An aspartate in a helix is the most distinctive residue of this site on an SH3b domain-containing protein from Streptomyces. Its negative charge lies near a surface of strands bearing tyrosine, valine and threonine side chains.

The target sequence is: MWAAVALPLLAGSAILTAAPSAGAATTGTAACTHPSWRDVDTGTGYLLNRDGSAPLRSGPNAECSTNITVFSGRLSYDCYVVNSAGNTWTHAQYDDTGTRGWIWDGNLNDGGAQTPC

The starting binder, a nanobody, is: QVQLVESGGGLVQAGGSLRLSCAASGFDIGRVHTHWYRQAPGKEREWVAAIFRDKAEPHYADSVKGRFTISRDNAKNTVYLQMNSLKPEDTAVYYCNVQYYSSDRGLYEYWGQGTQVTVSS

This is the structural model for those sequences.
């Protein structure tokens, strides 16, 4: 795992991945948001890591509770948003269960929905 | 080696314009998500704008919509931030950030060293 990122040049030290995991985690103390969504994207996708898992959350932030954990099954996309940290999250249905929620686009094999909510 | 180098910062009067550049080397800028962030003294770093590898349109923080434009030139391997109608509250160090996700290694993220923008009233 790597991209080294520390804060750029504040310290002349070795590089560290300082990026917030899932992007949404860097929103700091922001409460979980619940933006409106629409079923307007006809795309489908899968986890980028087909052997892994990812949360399908109640909102588009890492602080949001998990509705269901998704695995290798297909996701049917609804739409996407860009959260306040600048990260894209897709609203989707996990087709195995019919459960909907928000998934960070970095978890998706194709980068997620192409239609904004 | 992967590098991001910001340039184009400086001192400008309120109402003025600057264009920031983020020149990438060691990878193809068209295959990553590129963000601009900024950090003013004593404040948390905040997201400003993004151009994504796979979305049709760029996106902006509310505080800069209509004044700032992010664009990408794949031939020059460079992302730009055109900043118009600058205000004193735009004063900050501006950082270029790129993100790429890999199924076997997770997140790759790189930051530039930053370029100072100072807007005088």
């Amino acid at each position: 795992m790597w991209a080294a990122v520390a804060l750029p040049l504040l310290a002349g030290s070795a590089i560290l991945t300082a990026a917030p995991s899932a992007g949404a985690a860097t929103t700091g103390t922001a409460a979980c948001t619940h933006p409106s969504w629409r079923d307007v994207d006809t795309g489908t996708g899968y986890l980028l890591n087909r052997d892994g898992s990812a949360p399908l959350r109640s909102g588009p932030n890492a602080e949001c509770s998990t509705n269901i954990t998704v695995f290798s099954g297909r996701l049917s996309y609804d739409c996407y948003v860009v959260n306040s940290a600048g990260n894209t999250w897709t609203h989707a249905q996990y087709d195995d269960t019919g459960t909907r929620g928000w998934i960070w686009d970095g978890n998706l094999n194709d980068g997620g929905a192409q239609t904004p909510c | 080696q992967v590098q991001l180098v910001e340039s184009g910062g400086g001192l400008v009067q309120a109402g003025g314009s600057l264009r920031l550049s983020c020149a990438a080397s060691g990878f193809d800028i068209g295959r990553v998500h590129t963000h601009w962030y900024r950090q003013a003294p004593g404040k948390e770093r905040e997201w400003v704008a993004a151009i994504f590898r796979d979305k049709a349109e760029p996106h902006y923080a509310d505080s800069v919509k209509g004044r700032f434009t992010i664009s990408r030139d794949n031939a020059k391997n460079t992302v730009y931030l055109q900043m118009n109608s600058l205000k004193p509250e735009d004063t900050a160090v501006y950082y270029c950030n790129v993100q790429y996700y890999s199924s076997d290694r997770g997140l790759y993220e790189y930051w530039g060293q930053g370029t100072q923008v100072t807007v005088s009233s």

All structures and binding effects here are model predictions, and experiments might show otherwise. Residues are numbered sequentially along each chain, without an antibody numbering scheme.

The aspartate, target Asp105, forms a salt bridge with Lys55 in the binder's CDR2 loop. Binder Phe52 and His59, in the same loop, rest on the strands, as does framework Trp47, while Tyr101 of CDR3 lies against target Trp104. Each trial is compared with the parent sequence, the best design so far.

## Trial 1: positions 54, 107 and 108

Glycine in place of Asp54, methionine in place of Leu107 and aspartate in place of Tyr108 seem highly unfavorable to predicted binding. In the parent, the backbone of Asp54 hydrogen-bonds to target Gln114, while the two CDR3 residues have no lasting contact. The variant finds no reliable pose. Glycine may loosen CDR2, but its effect cannot be separated from the others.

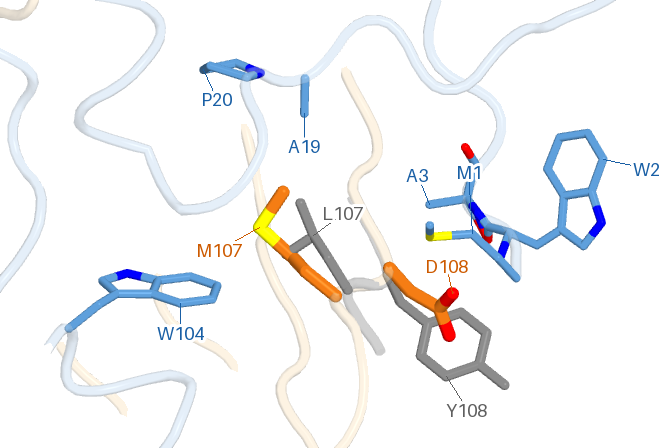
Methionine in place of Leu107 and aspartate in place of Tyr108, overlaid on the parent's pose near target Trp2 and Trp104, with old side chains gray, new ones orange and target residues blue. Throughout, dashed lines are the polar contacts of just the one model drawn; the text follows the consensus of the predictions, so the two can differ.

## Trial 2: positions 54 and 59

Tyrosine in place of Asp54 with tryptophan in place of His59 reads as a probable loss in modelled affinity. Both keep the old contacts, with Tyr54 adding target Asp110 and Gly111, and Trp59 adding target Pro116. However, the binder shifts: its His35 leaves target Gly86, and its Tyr37 loses a hydrogen bond to the backbone of target Ala85. The larger rings may gain local contact at the expense of overall fit.

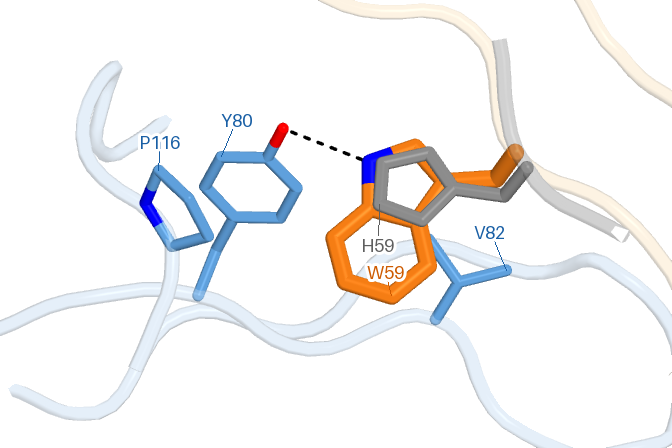
Tryptophan in place of His59, with target Tyr80, Val82 and Pro116.

## Trial 3: positions 52 and 103

Should the binder carry valine in place of Phe52 and threonine in place of Ser103, its affinity is expected to fall steeply. Phe52 covers target Val82 and Thr88, and Ser103 meets target Leu48. No dependable pose remains. Valine plausibly lacks the reach of the ring, though it is not tested alone.

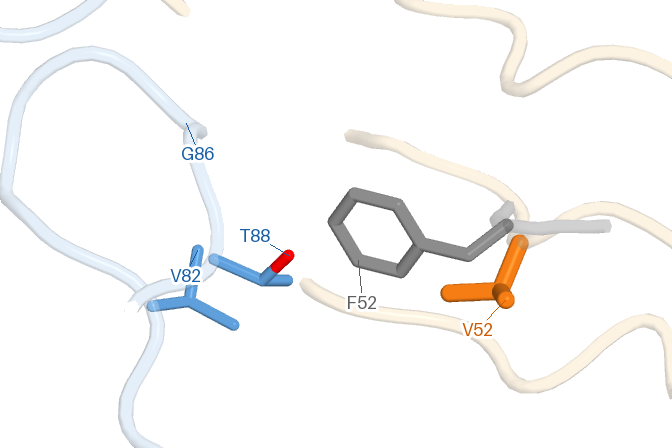
Valine in place of Phe52, overlaid on the parent's pose beside target Val82, Gly86 and Thr88.

## Trial 4: positions 54 and 105

With histidine in place of Asp54 and leucine in place of Arg105, predicted binding improves. His54 keeps the backbone bond to target Gln114 and, as the pose adjusts, settles against target Asp110 and Gly111. Removing a negative charge near Asp110 may help, although tyrosine does the same in a losing variant. Leu105 only grazes target Ala18 and Ala19, where arginine had no stable contact. Both edits enter the parent sequence.

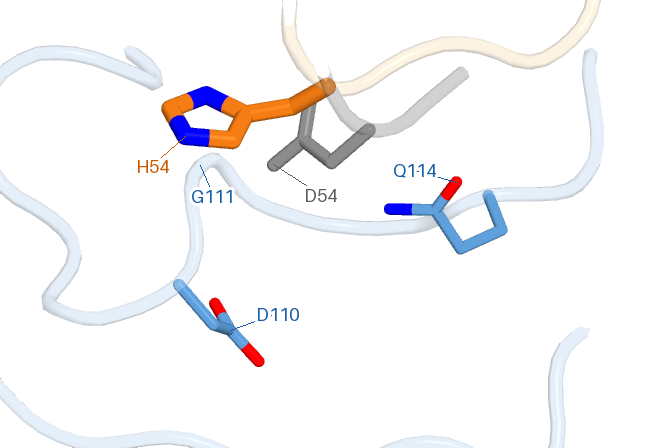
Histidine in place of Asp54, with target Asp110, Gly111 and Gln114.

## Trial 5: positions 54, 107 and 108

The variant with glycine in place of His54, glutamate in place of Leu107 and aspartate in place of Tyr108 is predicted to bind far less tightly than the parent. It has no well-defined pose. The edits remove the histidine ring and put acids where Leu107 lay on target Trp2 and Tyr108 brushed target Thr17. Charges that prefer water probably suit this largely nonpolar stretch poorly.

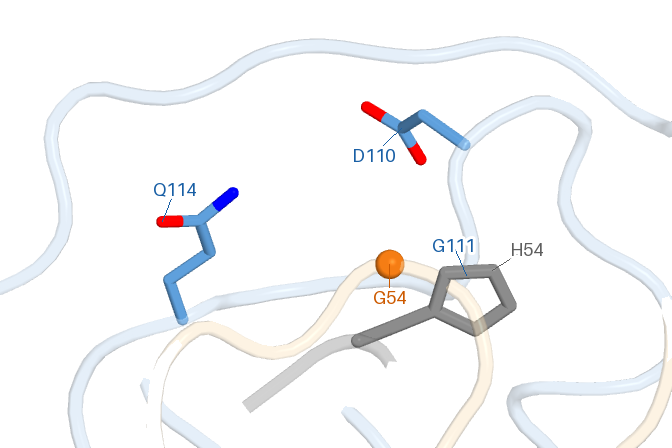
Glycine in place of His54, with target Asp110, Gly111 and Gln114.

## Trial 6: positions 100, 101 and 110

Introducing leucine in place of Tyr100, arginine in place of Tyr101 and asparagine in place of Tyr110 sharply lowers computed affinity. In the parent, Tyr101 lies on target Trp104 and Gly106, Tyr110 meets target Ile15, and Tyr100 has no consistent partner. No credible pose survives, perhaps because losing these rings both strips away packing surface and reshapes CDR3.

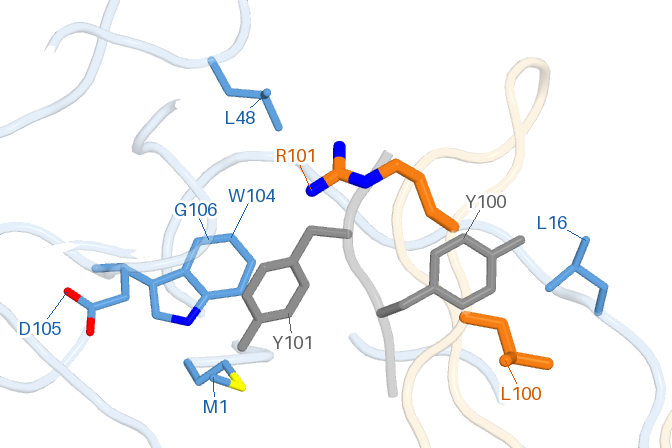
Leucine in place of Tyr100 and arginine in place of Tyr101, overlaid on the parent's pose near target Leu48, Trp104 and Gly106.

## Trial 7: positions 54 and 55

Glycine in place of His54 and arginine in place of Lys55 appear strongly unfavorable to modelled binding. Besides its salt bridge, Lys55 lies along target Tyr80 and Thr88 and hydrogen-bonds to the backbone of target Gly111 and Ala113. Arginine keeps the charge, but its broad, flat tip may not fit there. The variant has no reliable pose, and the glycine could equally be responsible.

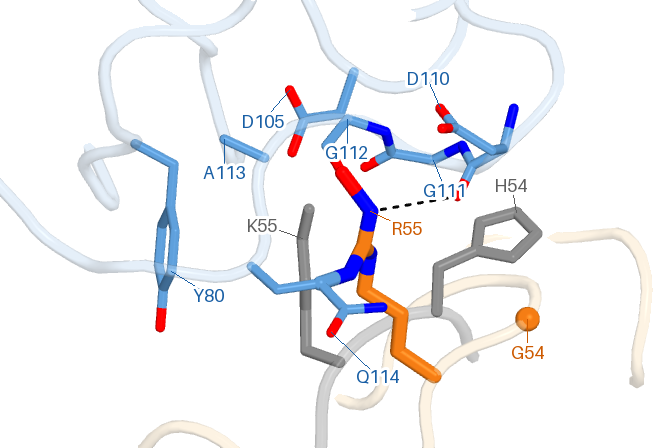
Glycine in place of His54 and arginine in place of Lys55, with target Tyr80, Asp105, Gly111 and Ala113.

## Trial 8: positions 52, 103 and 110

Tyrosine in place of Phe52, tyrosine in place of Ser103 and arginine in place of Tyr110 probably bring a gain in predicted affinity. Tyr52 still covers target Val82 and Thr88 and adds a hydrogen bond to the backbone of target Gly86, making use of both ring and hydroxyl. Tyr103 extends from target Leu48 to Asn49, while Arg110 gives up target Ile15 and just grazes Met1. The pose moves, bringing binder Tyr108 onto target Trp2. The edits share the credit, and all are carried forward.

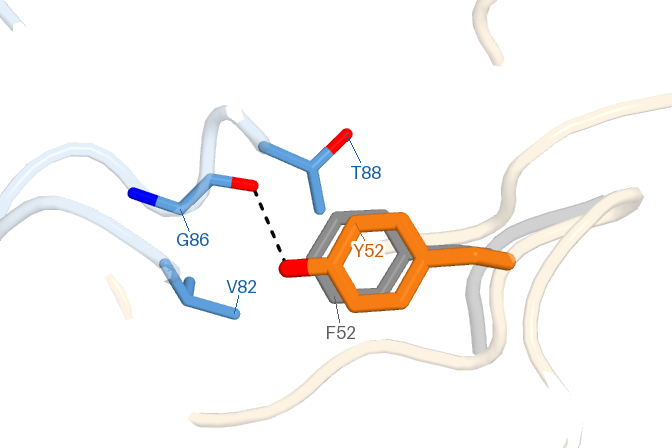
Tyrosine in place of Phe52, with target Val82, Gly86 and Thr88.

## Trial 9: positions 103, 107 and 109

Should the binder carry alanine in place of Tyr103, threonine in place of Leu107 and aspartate in place of Glu109, its affinity is expected to hold roughly steady. Ala103 keeps target Leu48 but loses Asn49. In a shifted pose, position 107 trades target Trp104 for Leu16, and position 109 trades a glancing touch on target Trp2 for one on Leu10. These contacts seem replaceable, and the parent is retained.

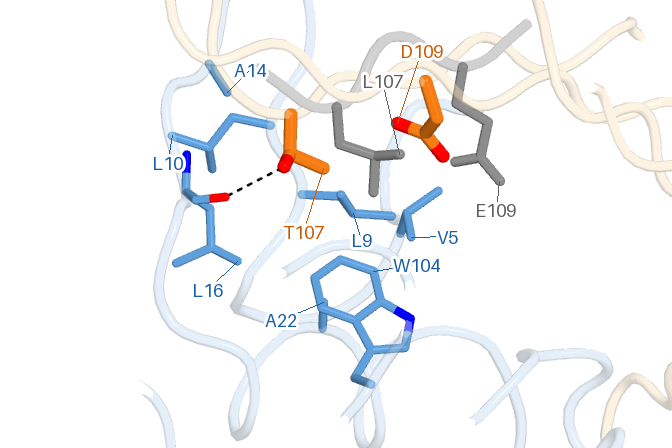
Threonine in place of Leu107 and aspartate in place of Glu109, near target Leu10, Leu16 and Trp104.

## Trial 10: positions 59, 107 and 108

With isoleucine in place of His59, tyrosine in place of Leu107 and tryptophan in place of Tyr108, predicted binding deteriorates badly. His59 rests on target Tyr80 and Val82 and hydrogen-bonds to Tyr80, a bond that an isoleucine side chain cannot make. The larger CDR3 residues may also crowd target Trp104 and Trp2. Without a trustworthy pose, both explanations are tentative.

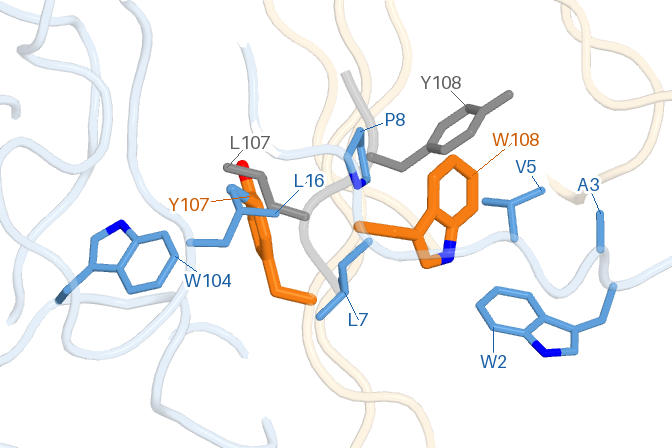
Tyrosine in place of Leu107 and tryptophan in place of Tyr108, near target Trp2 and Trp104.

## Trial 11: positions 101 and 108

The variant with phenylalanine in place of Tyr101 and aspartate in place of Tyr108 is predicted to bind less tightly than the parent. As the binder shifts, Phe101 holds target Trp104 but loses Gly106. Asp108 gives up the tyrosine's packing on target Trp2 and merely skims Leu7. Either loss could account for the decline.

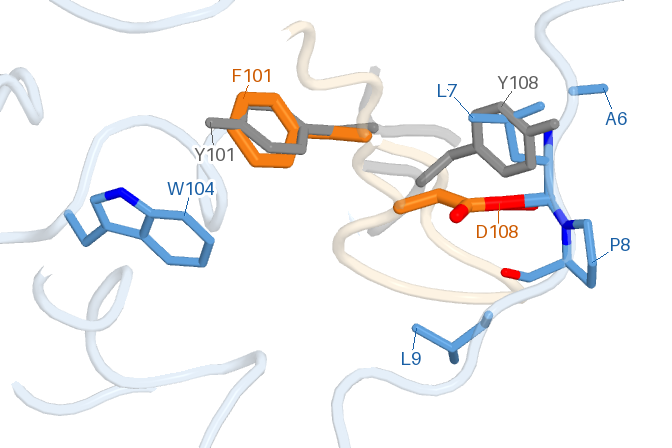
Phenylalanine in place of Tyr101 and aspartate in place of Tyr108, near target Leu7 and Trp104, with the parent overlaid on the new pose.

## Trial 12: positions 52 and 107

Introducing glutamate in place of Tyr52 and phenylalanine in place of Leu107 greatly reduces computed affinity. No convincing pose emerges. Glutamate would set a charge against target Val82 where a ring lay, which is probably costly. Phenylalanine also changes the shape presented to target Trp104.

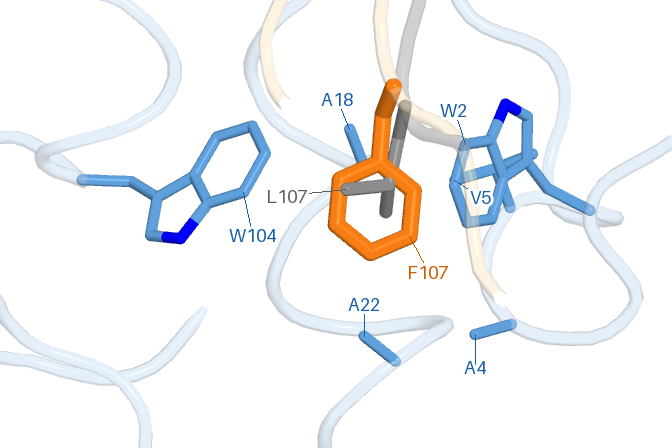
Phenylalanine in place of Leu107, overlaid on the parent's pose near target Trp2 and Trp104.

## Trial 13: positions 52 and 54

Phenylalanine in place of Tyr52 and glycine in place of His54 seem very unfavorable to predicted binding. Phe52 stays on target Val82 and Thr88 but lacks the hydroxyl for bonding to Gly86. Gly54 loses target Asp110 and Gly111, and its bond to Gln114 fades to a faint touch. Since glycine still has the necessary backbone atoms, the side chain may have helped position them. The pose shifts, and binder Tyr108 leaves target Trp2.

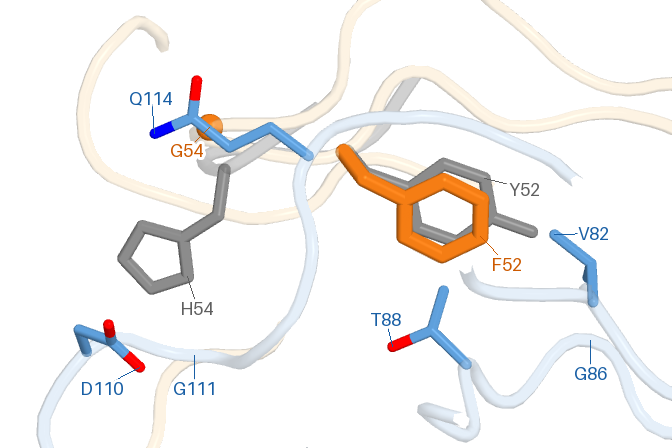
Phenylalanine in place of Tyr52 and glycine in place of His54, with target Val82, Gly86, Asp110 and Gln114.

## Trial 14: positions 52 and 108

Phenylalanine in place of Tyr52 with aspartate in place of Tyr108 reads as a large loss in modelled affinity. The bond to target Gly86 disappears again, and in the altered pose Asp108 leaves target Trp2 and only brushes Leu10. Trial 11 has the same aspartate, keeps Tyr52 and loses less. This hints that the hydroxyl of Tyr52 matters, though those variants also differ at position 101.

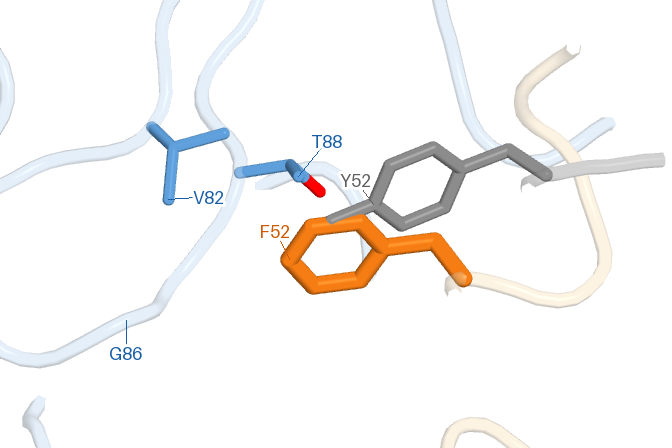
Phenylalanine in place of Tyr52, with target Val82, Gly86 and Thr88.

## Trial 15: positions 57 and 99

Should the binder carry arginine in place of Glu57 and arginine in place of Gln99, its predicted affinity stays about level. The pose shifts, and Arg99 turns a light touch on target Asn87 into a hydrogen bond. Arg57 skims target Tyr80 and Pro116, where glutamate had no regular contact. The new bond may simply replace one to water, and neither edit is kept.

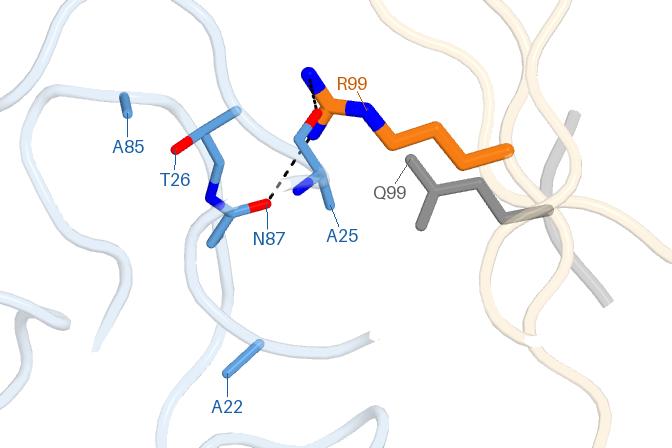
Arginine in place of Gln99, with target Ala85 and Asn87.

## Trial 16: positions 54, 59 and 108

With tryptophan in place of His54, leucine in place of His59 and asparagine in place of Tyr108, predicted binding deteriorates severely. No reliable pose is found. Leucine cannot supply the side-chain bond to target Tyr80, asparagine offers little surface to target Trp2, and tryptophan may be too bulky beside target Asp110 and Gly111.

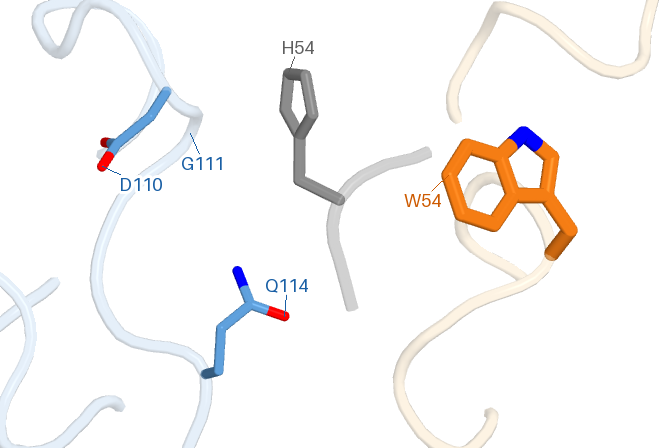
Tryptophan in place of His54, overlaid on the parent's pose beside target Asp110, Gly111 and Gln114.

## What the target asks of a binder

The best design comes from Trial 8 and carries Tyr52, His54, Tyr103, Leu105 and Arg110. It is predicted to bind far better than the starting nanobody, with a confidently modelled interface.

Its sequence is: QVQLVESGGGLVQAGGSLRLSCAASGFDIGRVHTHWYRQAPGKEREWVAAIYRHKAEPHYADSVKGRFTISRDNAKNTVYLQMNSLKPEDTAVYYCNVQYYSYDLGLYERWGQGTQVTVSS

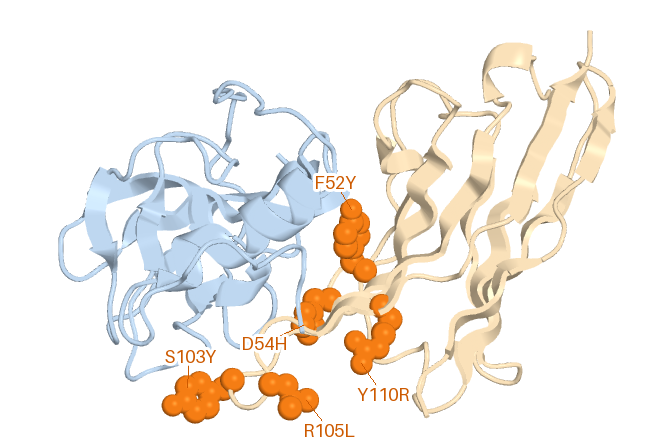
The final complex, with the target pale blue, the binder pale orange and the side chains that differ from the start as orange spheres.

The predictions favor an interface centered on CDR2. Binder position 52 suits a ring over target Val82 and Thr88, preferably tyrosine, which also bonds to Gly86. Histidine suits position 54, beside target Asp110, and position 59, bonded to target Tyr80. Lys55 supplies the positive charge for target Asp105. Binder His35, Tyr37 and Trp47, never edited, support these contacts around target Ala85 and Gly86.

In CDR3, the predictions favor Tyr101 against target Trp104 and Tyr108 against target Trp2. Positions 103, 107 and 109 tolerate smaller side chains, and arginines at 57 and 99 bring no clear benefit.

The predictions disfavor glycine at 54, valine or glutamate at 52, aliphatic residues or tryptophan at 59, aromatic residues at 107 and aspartate at 108. Because every trial combines edits, the firmest warnings are the recurring ones, against glycine at 54 and aspartate at 108.